# Side-chain replacements in a minibinder for a peptidyl-prolyl cis-trans isomerase

The target was a eukaryotic peptidyl-prolyl cis-trans isomerase.

Target sequence: MNYFLFFISCLATRVYFNISYFSPEEKNNVVKRIEINLYDDVPKTVKNFISFINGYKNHSYKNSIFHRVIKKFMIQGGDITNFNGTGGLSIYGDRFEDENFNHKHKKGVISMANAGPDTNGSQFFITVKECSWLDGKHVVFGEVVKGMKYIYDISKVETNRMDKPVVDVKIVDCDVIEEVKDL

Starting minibinder: MNVEDLSKEDQKKLVKVVAKRFDLSPELLKRIEKKMDSSDAGGEKVLSKKELEKMEAMSEKELSRKMLQIIKIYDLDDKDFDAVMEKIYEFLI

Predicted starting complex, target first:
């Protein structure tokens, strides 16, 4: 048997966010790291997301905020143009189509925010619970693999009546982490 | 109007307006009202008759925003949270 046939190397795309926020749990300002695996069956959506991780035409997730946080539901960010939920863009133009709905909204997934069918930009949300009523309406493109407890903690921050955190929840750093799966 | 400042009675009137506008099931409405009754949450502000008429005339967007505040104040069970969100979330996006 040829061992080279069984050691097929492939790259899984993983990213991290370092997020600053006022922790309800710790009662202090903190910076916490989360890591997200990105699914390989949504390459158009993943390419768009990674492009803003790396920076694209002066737009980046770095220094952006989670402008909308709803306890028991999700945290939403990725408005890299207006920082308030009214903006965003994609690398394909202002908006792009829903790539597929292969993945369900279980706890701890990352999914595209939108304003109806085929309106994906740069905004995304991370679920803190199962949200099956979103299935088939938002493109899920990854899952949190480290730091889910910090996402849950962030979901409990103090917010105003428009669900915006009173103390910014801010991505202070982000980058791609690559790993070899077949070791 | 700041929902958390309203008397519990006026918060319940808001929930009934939402239930009618968004066609919440009678069973869901009863569970929400039961959760509200078992809590000490609620403010002291009592709306005038004219203010109550304005409440009934609110847009779906405004009602959805205020209903989200109600479900957060009373910490609805996950099933009830999901049932309400399924009806209102398109007006919150």
């Amino acid at each position: 048997m040829n061992y080279f046939l069984f050691f097929i190397s492939c790259l899984a795309t993983r990213v991290y966010f370092n997020i600053s926020y006022f922790s309800p749990e710790e009662k202090n300002n903190v910076v916490k790291r989360i890591e997200i695996n990105l699914y390989d069956d949504v390459p158009k959506t993943v390419k768009n997301f990674i492009s803003f991780i790396n920076g694209y035409k002066n737009h980046s997730y770095k220094n952006s905020i989670f402008h909308r946080v709803i306890k028991k539901f999700m945290i939403q960010g990725g408005d890299i143009t207006n920082f308030n939920g009214t903006g965003g863009l994609s690398i394909y133009g202002d908006r792009f189509e829903d790539e597929n709905f292969n993945h369900k909204h279980k706890k701890g997934v990352i999914s595209m925010a939108n304003a109806g069918p085929d309106t994906n930009g740069s905004q995304f949300f991370i679920t803190v619970k199962e949200c099956s009523w979103l299935d088939g309406k938002h493109v899920v493109f990854g899952e949190v693999v480290k730091g889910m407890k910090y996402i849950y903690d962030i979901s409990k921050v103090e917010t105003n009546r428009m669900d915006k955190p009173v103390v910014d929840v801010k991505i202070v750093d982000c980058d791609v982490i690559e790993e070899v799966k077949d070791l | 109007m700041n929902v958390e400042d309203l008397s519990k009675e006026d918060q319940k009137k808001l929930v009934k307006v939402v239930a009618k506008r968004f066609d919440l099931s009678p069973e869901l409405l009863k569970r929400i009202e039961k959760k509200m009754d078992s809590s000490d949450a609620g403010g002291e502000k009592v709306l005038s008759k004219k203010e109550l008429e304005k409440m009934e005339a609110m847009s779906e967007k405004e009602l959805s925003r205020k209903m989200l505040q109600i479900i957060k104040i009373y910490d609805l069970d996950d099933k009830d949270f999901d049932a309400v969100m399924e009806k209102i979330y398109e007006f919150l996006i």

All structures described here were computed models, and all binding outcomes were predictions drawn from them rather than measurements.

1. The first mutant carried D78W in helix 5 of the binder, where the aspartate had rested against the target's K129. The predicted effect was to weaken binding, so the starting design remained the parent, the best design so far and the basis for the next mutant. The tryptophan lay against both K129 and K72 of the target. A bulky ring may have been a poor substitute for a small polar group beside these charged loop residues.

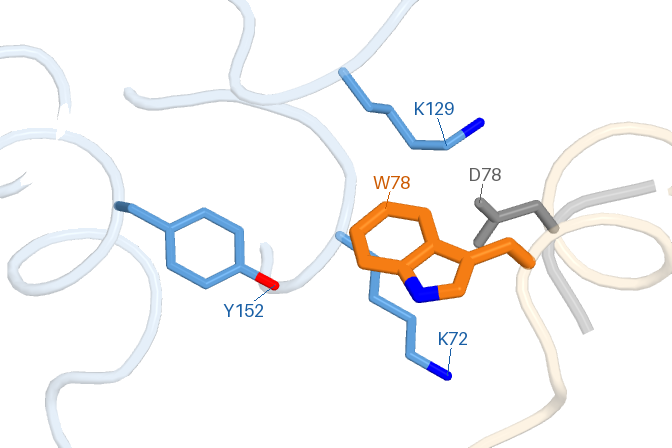
Close-up of D78W, with the old side chain in gray, the new one in orange and target residues K72, K129 and Y152 in blue. Only one of the repeated predictions is pictured each time, with dashes for its possible hydrogen bonds; only those that persist from model to model count as bonds in the text.

2. R65M replaced a helix 4 arginine that touched the target's M162 and formed a salt bridge with its D163, but also sat near the like charge of its R68. When this replacement was introduced into the parent, predicted binding held about steady, and it was not kept. The methionine retained only the contact with M162. Relief from charge repulsion may have roughly offset the lost salt bridge.

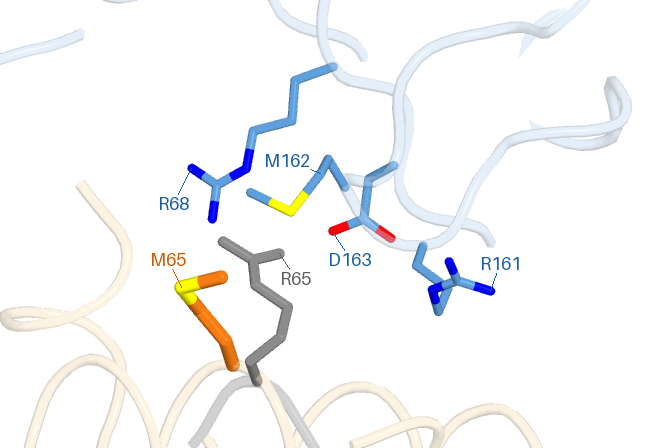
R65M, shown with target residues R68, R161, M162 and D163.

3. The binder was altered by L76F, at a loop residue whose backbone made a hydrogen bond to the target's K72. Its modeled grip stayed much as it was, and the parent was retained. The backbone bond persisted, and a hydrogen bond appeared between binder Y89 and target K137. Position 76 met the target through its main chain, which probably explained why the side chain mattered little.

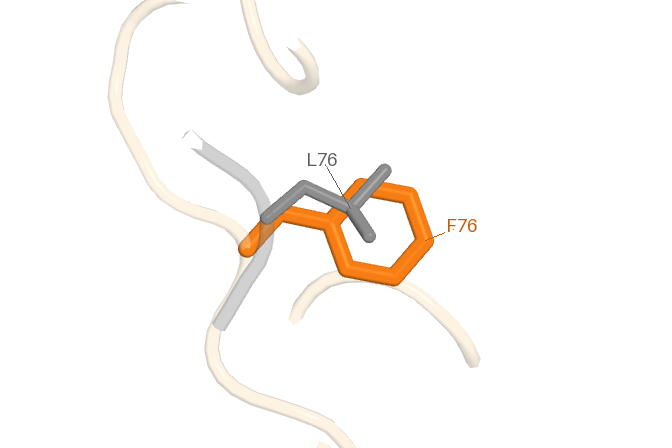
L76F, with no target residue near enough to be drawn.

4. Y89Q replaced a helix 5 tyrosine that lay against W133 and L134, both in a helix of the target. What this did to predicted binding was weaken it, and the mutant was dropped. The glutamine still reached both residues, although binder D78 lost touch with target K129. A flexible polar amide was probably a poorer partner for this hydrophobic patch than a broad aromatic ring.

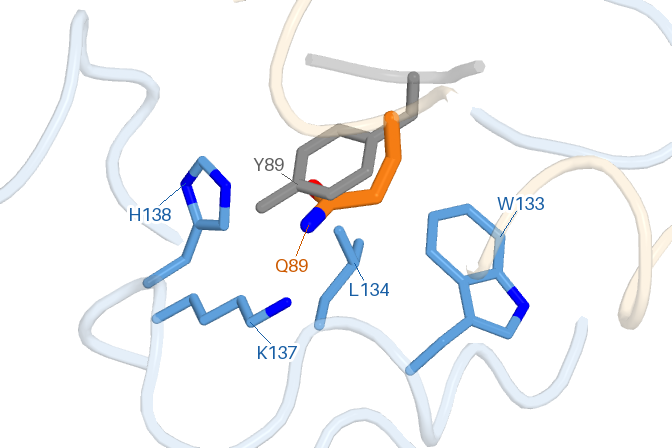
Y89Q, shown with target residues W133, L134, K137 and H138.

5. Y89L exchanged the same tyrosine, the neighbor of target W133 and L134, for leucine. With it in the parent, computed binding declined sharply, so the tyrosine stayed. The leucine touched both residues and the target's F73 as well, while binder D82 lost its hydrogen bond to W133. Hydrophobicity alone seemed unable to stand in for a flat ring, and the lost bond may have been part of why leucine cost more than glutamine.

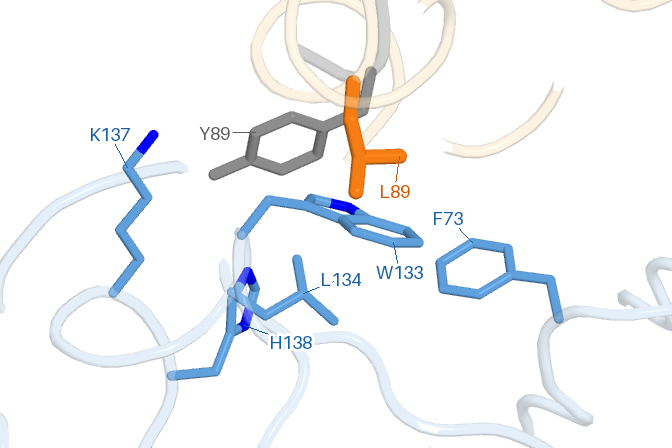
Y89L, shown with target residues F73, W133, L134, K137 and H138.

6. The binder was altered by D78E, which lengthened the acidic side chain resting on the target's K129. Its predicted hold on the target was about the same, and the replacement was set aside. The glutamate kept the contact and added a salt bridge to K129. Such a pair may have gained little because both flexible side chains had to give up motion and surrounding water to form it.

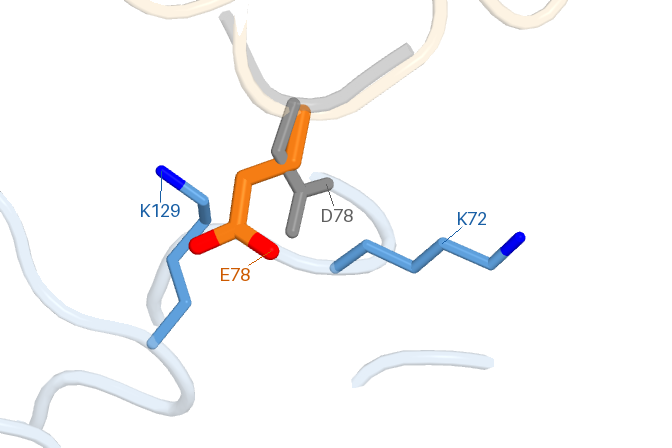
D78E, shown with target residues K72 and K129.

7. D78N swapped that aspartate beside target K129 for a neutral residue of similar size. The effect was to leave modeled binding essentially as it was, and the parent did not change. The asparagine still leaned on K129. Taken together, the mutants at this position suggested that a modestly sized polar residue suited it, with or without a negative charge.

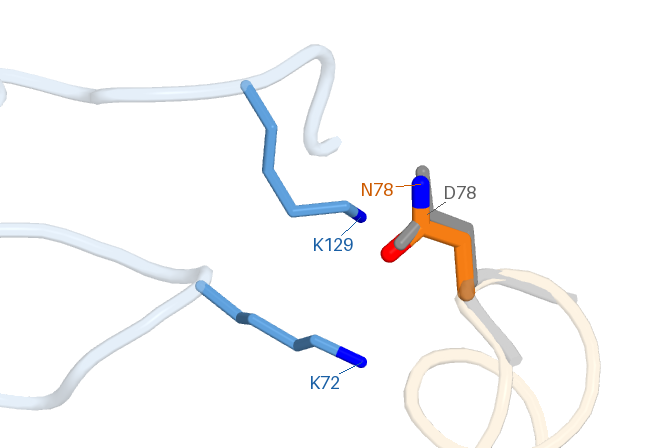
D78N, shown with target residues K72 and K129.

8. Y89W put tryptophan in place of the helix 5 tyrosine that sat on the target's W133 and L134. When it was introduced, predicted binding improved, and this mutant became the parent. The tryptophan kept those contacts, extended to the target's R68 and F73, and made a hydrogen bond to its H138. Binder L76 lost its backbone bond to target K72. The indole probably suited the site because it combined a wide aromatic face for the hydrophobic residues with a ring NH able to donate a hydrogen bond.

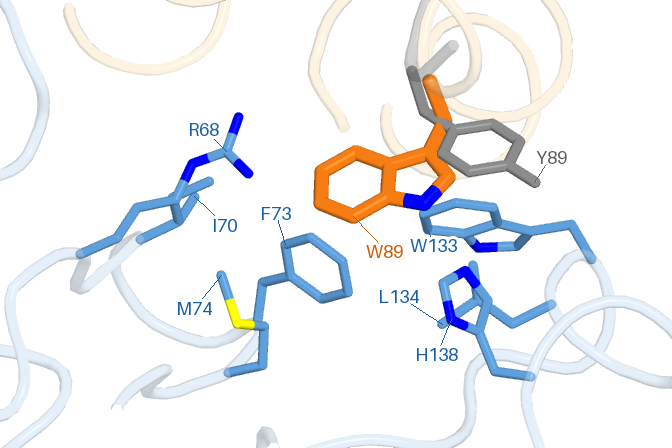
Y89W, shown with target residues R68, I70, F73, M74, W133, L134 and H138.

9. The binder, now carrying W89, was altered by I93W at its C-terminal residue, which had touched A115 in a target loop. Its computed grip loosened, and the replacement was discarded. The tryptophan left A115 for the target's Q76, A113, F125 and H138, forming a hydrogen bond with the histidine. Meanwhile binder W89 lost contact with target R68, and binder R65 with target M162. Making room for another large ring may have disturbed the fit elsewhere by more than the new contacts repaid.

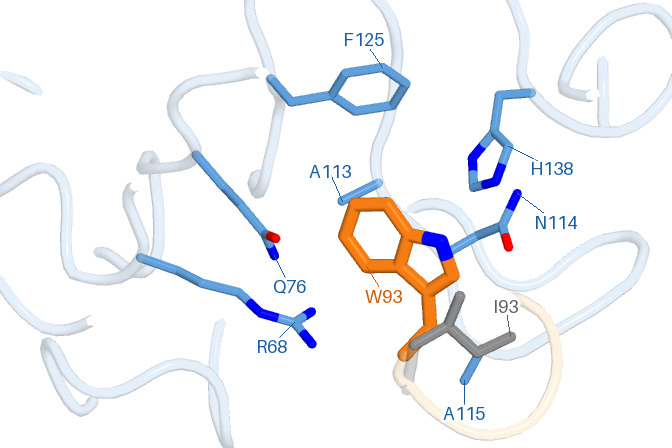
I93W, shown with target residues R68, Q76, A113, N114, A115, F125 and H138.

10. L68A shortened a helix 4 leucine that sat against I70 on a strand of the target. What it did in the model was weaken binding, so the leucine was kept. The alanine made no lasting contact with the target. Binder N2 and E4 also lost their interactions with target R161, although binder K72 gained a hydrogen bond to the backbone of target N160. Most likely, a methyl group was too short to cover I70.

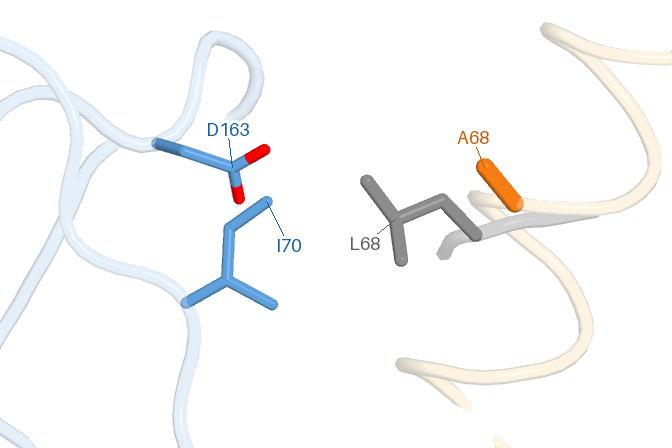
L68A, shown with target residues I70 and D163.

11. L68K placed a positive charge where that leucine had met the target's I70. Once it was in the parent, predicted binding fell steeply, and the mutant was dropped. The lysine left I70 and formed a salt bridge with target D163. Elsewhere, binder Q69 and K72 gained contacts with target R161 and N160, respectively, while binder E4, R65 and D78 lost theirs with target R161, M162 and K129. The new charge pair apparently could not make up for the missing hydrophobic contact and the accompanying rearrangement.

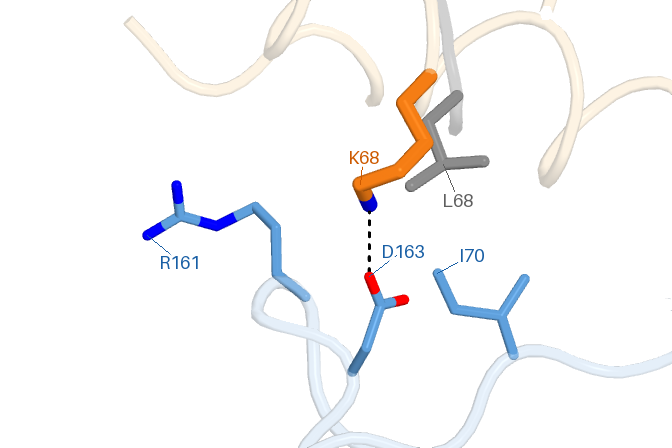
L68K, shown with target residues I70, R161 and D163.

12. The binder was altered by F81I, at a helix 5 phenylalanine that lay against the target's F73. Its grip was predicted to loosen greatly, and the parent stood. The isoleucine had no contact with F73 and only grazed the target's K72, and the salt bridge from binder E4 to target R161 disappeared. The shorter, branched side chain probably lacked the reach and shape to replace a contact between aromatic rings.

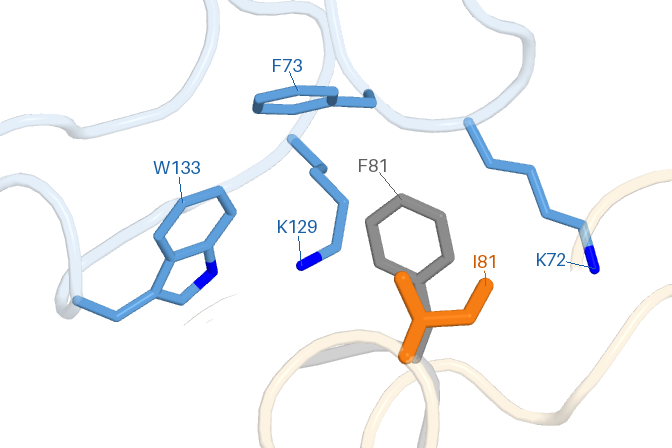
F81I, shown with target residues K72, F73, K129 and W133.

13. L68V put a smaller hydrophobic residue in place of the leucine on target I70. Its computed effect was to weaken binding, and it was not carried forward. The valine still touched I70, while binder E4 again lost its salt bridge to target R161. Simply reaching I70 seemed insufficient. Valine may have covered it less fully, and its branching close to the backbone generally suits a helix less well.

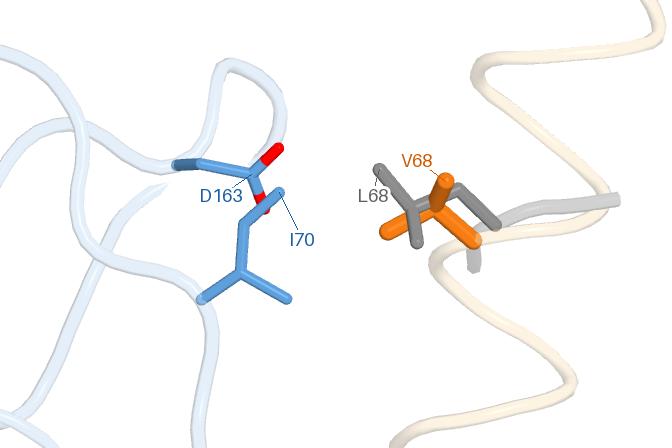
L68V, shown with target residues I70 and D163.

14. I93Q replaced the terminal isoleucine, next to target A115, with a polar residue. When it entered the parent, predicted binding stayed about level, so the isoleucine remained. The glutamine only brushed the target's N114, A115, G116 and H138, which suggested that the chain end could tolerate a slim polar side chain. The salt bridge between binder E4 and target R161 vanished here too, so its loss alone was unlikely to explain the earlier declines.

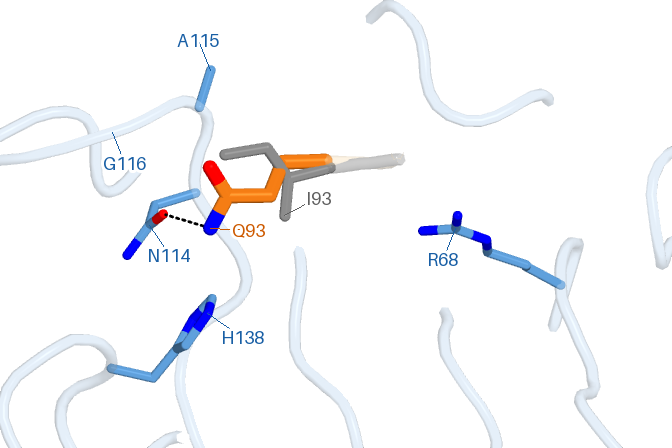
I93Q, shown with target residues R68, N114, A115, G116 and H138.

15. The binder was altered by I93L, exchanging the isoleucine on target A115 for its isomer. Its modeled grip tightened, and this mutant, with both W89 and L93, became the parent. The leucine also rested on A115, and the backbone hydrogen bond from binder L76 to target K72 returned. Leucine's different branching may have let the chain end settle more comfortably, but the contacts did not clearly explain the gain.

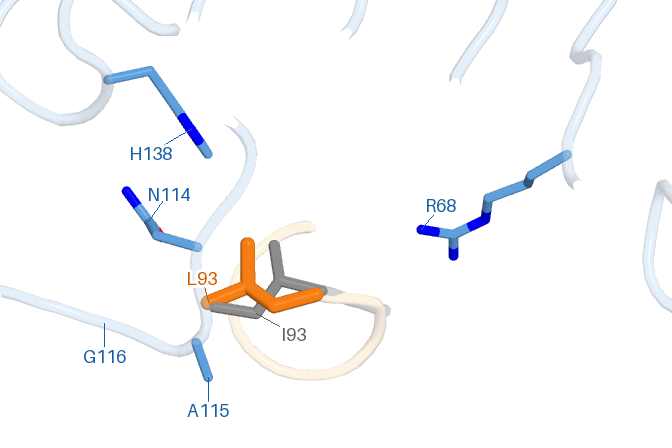
I93L, shown with target residues R68, N114, A115, G116 and H138.

16. K72R changed the binder's own K72, a helix 4 lysine that formed a salt bridge with the target's D163. The predicted effect was to leave binding about as it was, and the lysine was kept. The arginine made the same salt bridge, so either positive group seemed to serve. Binder L76 again lost its backbone bond to the target's K72, which suggested that this bond was not decisive.

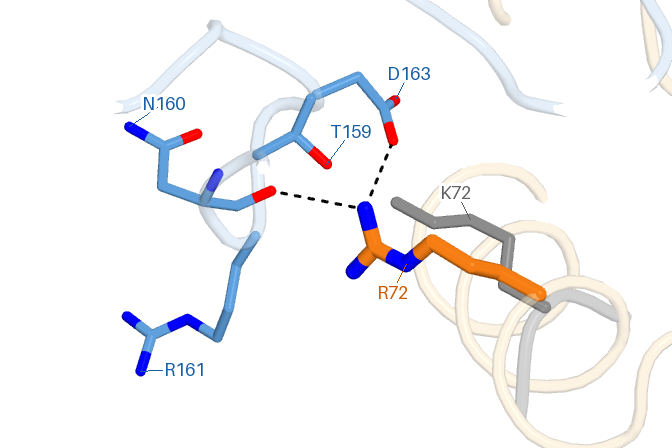
K72R, shown with target residues T159, N160, R161 and D163.

17. L68W brought a large aromatic side chain to the helix 4 position where leucine touched the target's I70. When it was introduced into the parent, computed binding declined, and the mutant was not adopted. The tryptophan contacted I70 and target D163, making a hydrogen bond to the latter, and binder K72 gained one to the backbone of target R161. These added contacts did not account for the decline, though the ring may have fitted the space less well than leucine.

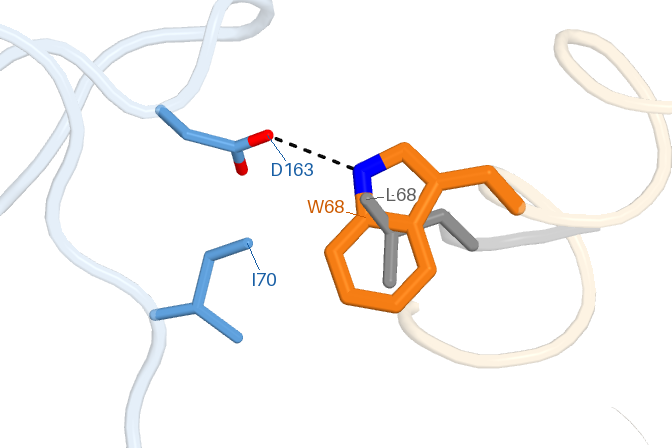
L68W, shown with target residues I70 and D163.

The best design overall was Y89W/I93L. It was predicted to bind far better than the starting minibinder, and its interface was modeled with confidence.

Final sequence: MNVEDLSKEDQKKLVKVVAKRFDLSPELLKRIEKKMDSSDAGGEKVLSKKELEKMEAMSEKELSRKMLQIIKIYDLDDKDFDAVMEKIWEFLL

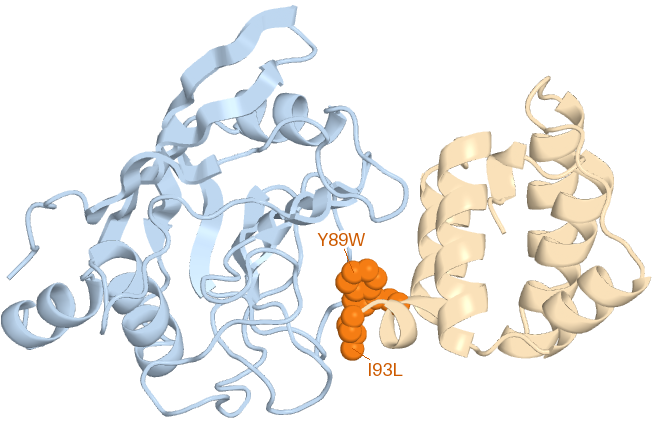
The whole final complex, with the target in pale blue, the binder in pale orange and the side chains changed by Y89W/I93L as orange spheres.

Against this target, the predictions favored a binder that covered the hydrophobic residues I70, F73, W133 and L134 with side chains of closely matching shape. On helix 5, that meant phenylalanine at position 81 against target F73, and tryptophan at 89, spanning target R68, F73, W133 and L134 with a hydrogen bond to H138. Leucine was preferred both at binder position 68, against target I70, and at 93, against target A115. Binder M85, D82 and E86 also met target W133, while binder N2, D75 and L92 made polar contacts with target R161, K72 and R68, but none of these was varied, so their importance went untested.

The predictions were more permissive at several other binder positions, accepting lysine or arginine at 72, aspartate, glutamate or asparagine at 78, arginine or methionine at 65, and leucine or phenylalanine at 76. They disfavored removing the aromatic ring at 81 or 89, shrinking, enlarging or charging the leucine at 68, and placing tryptophan at 78 or 93, even when the replacement brought new contacts.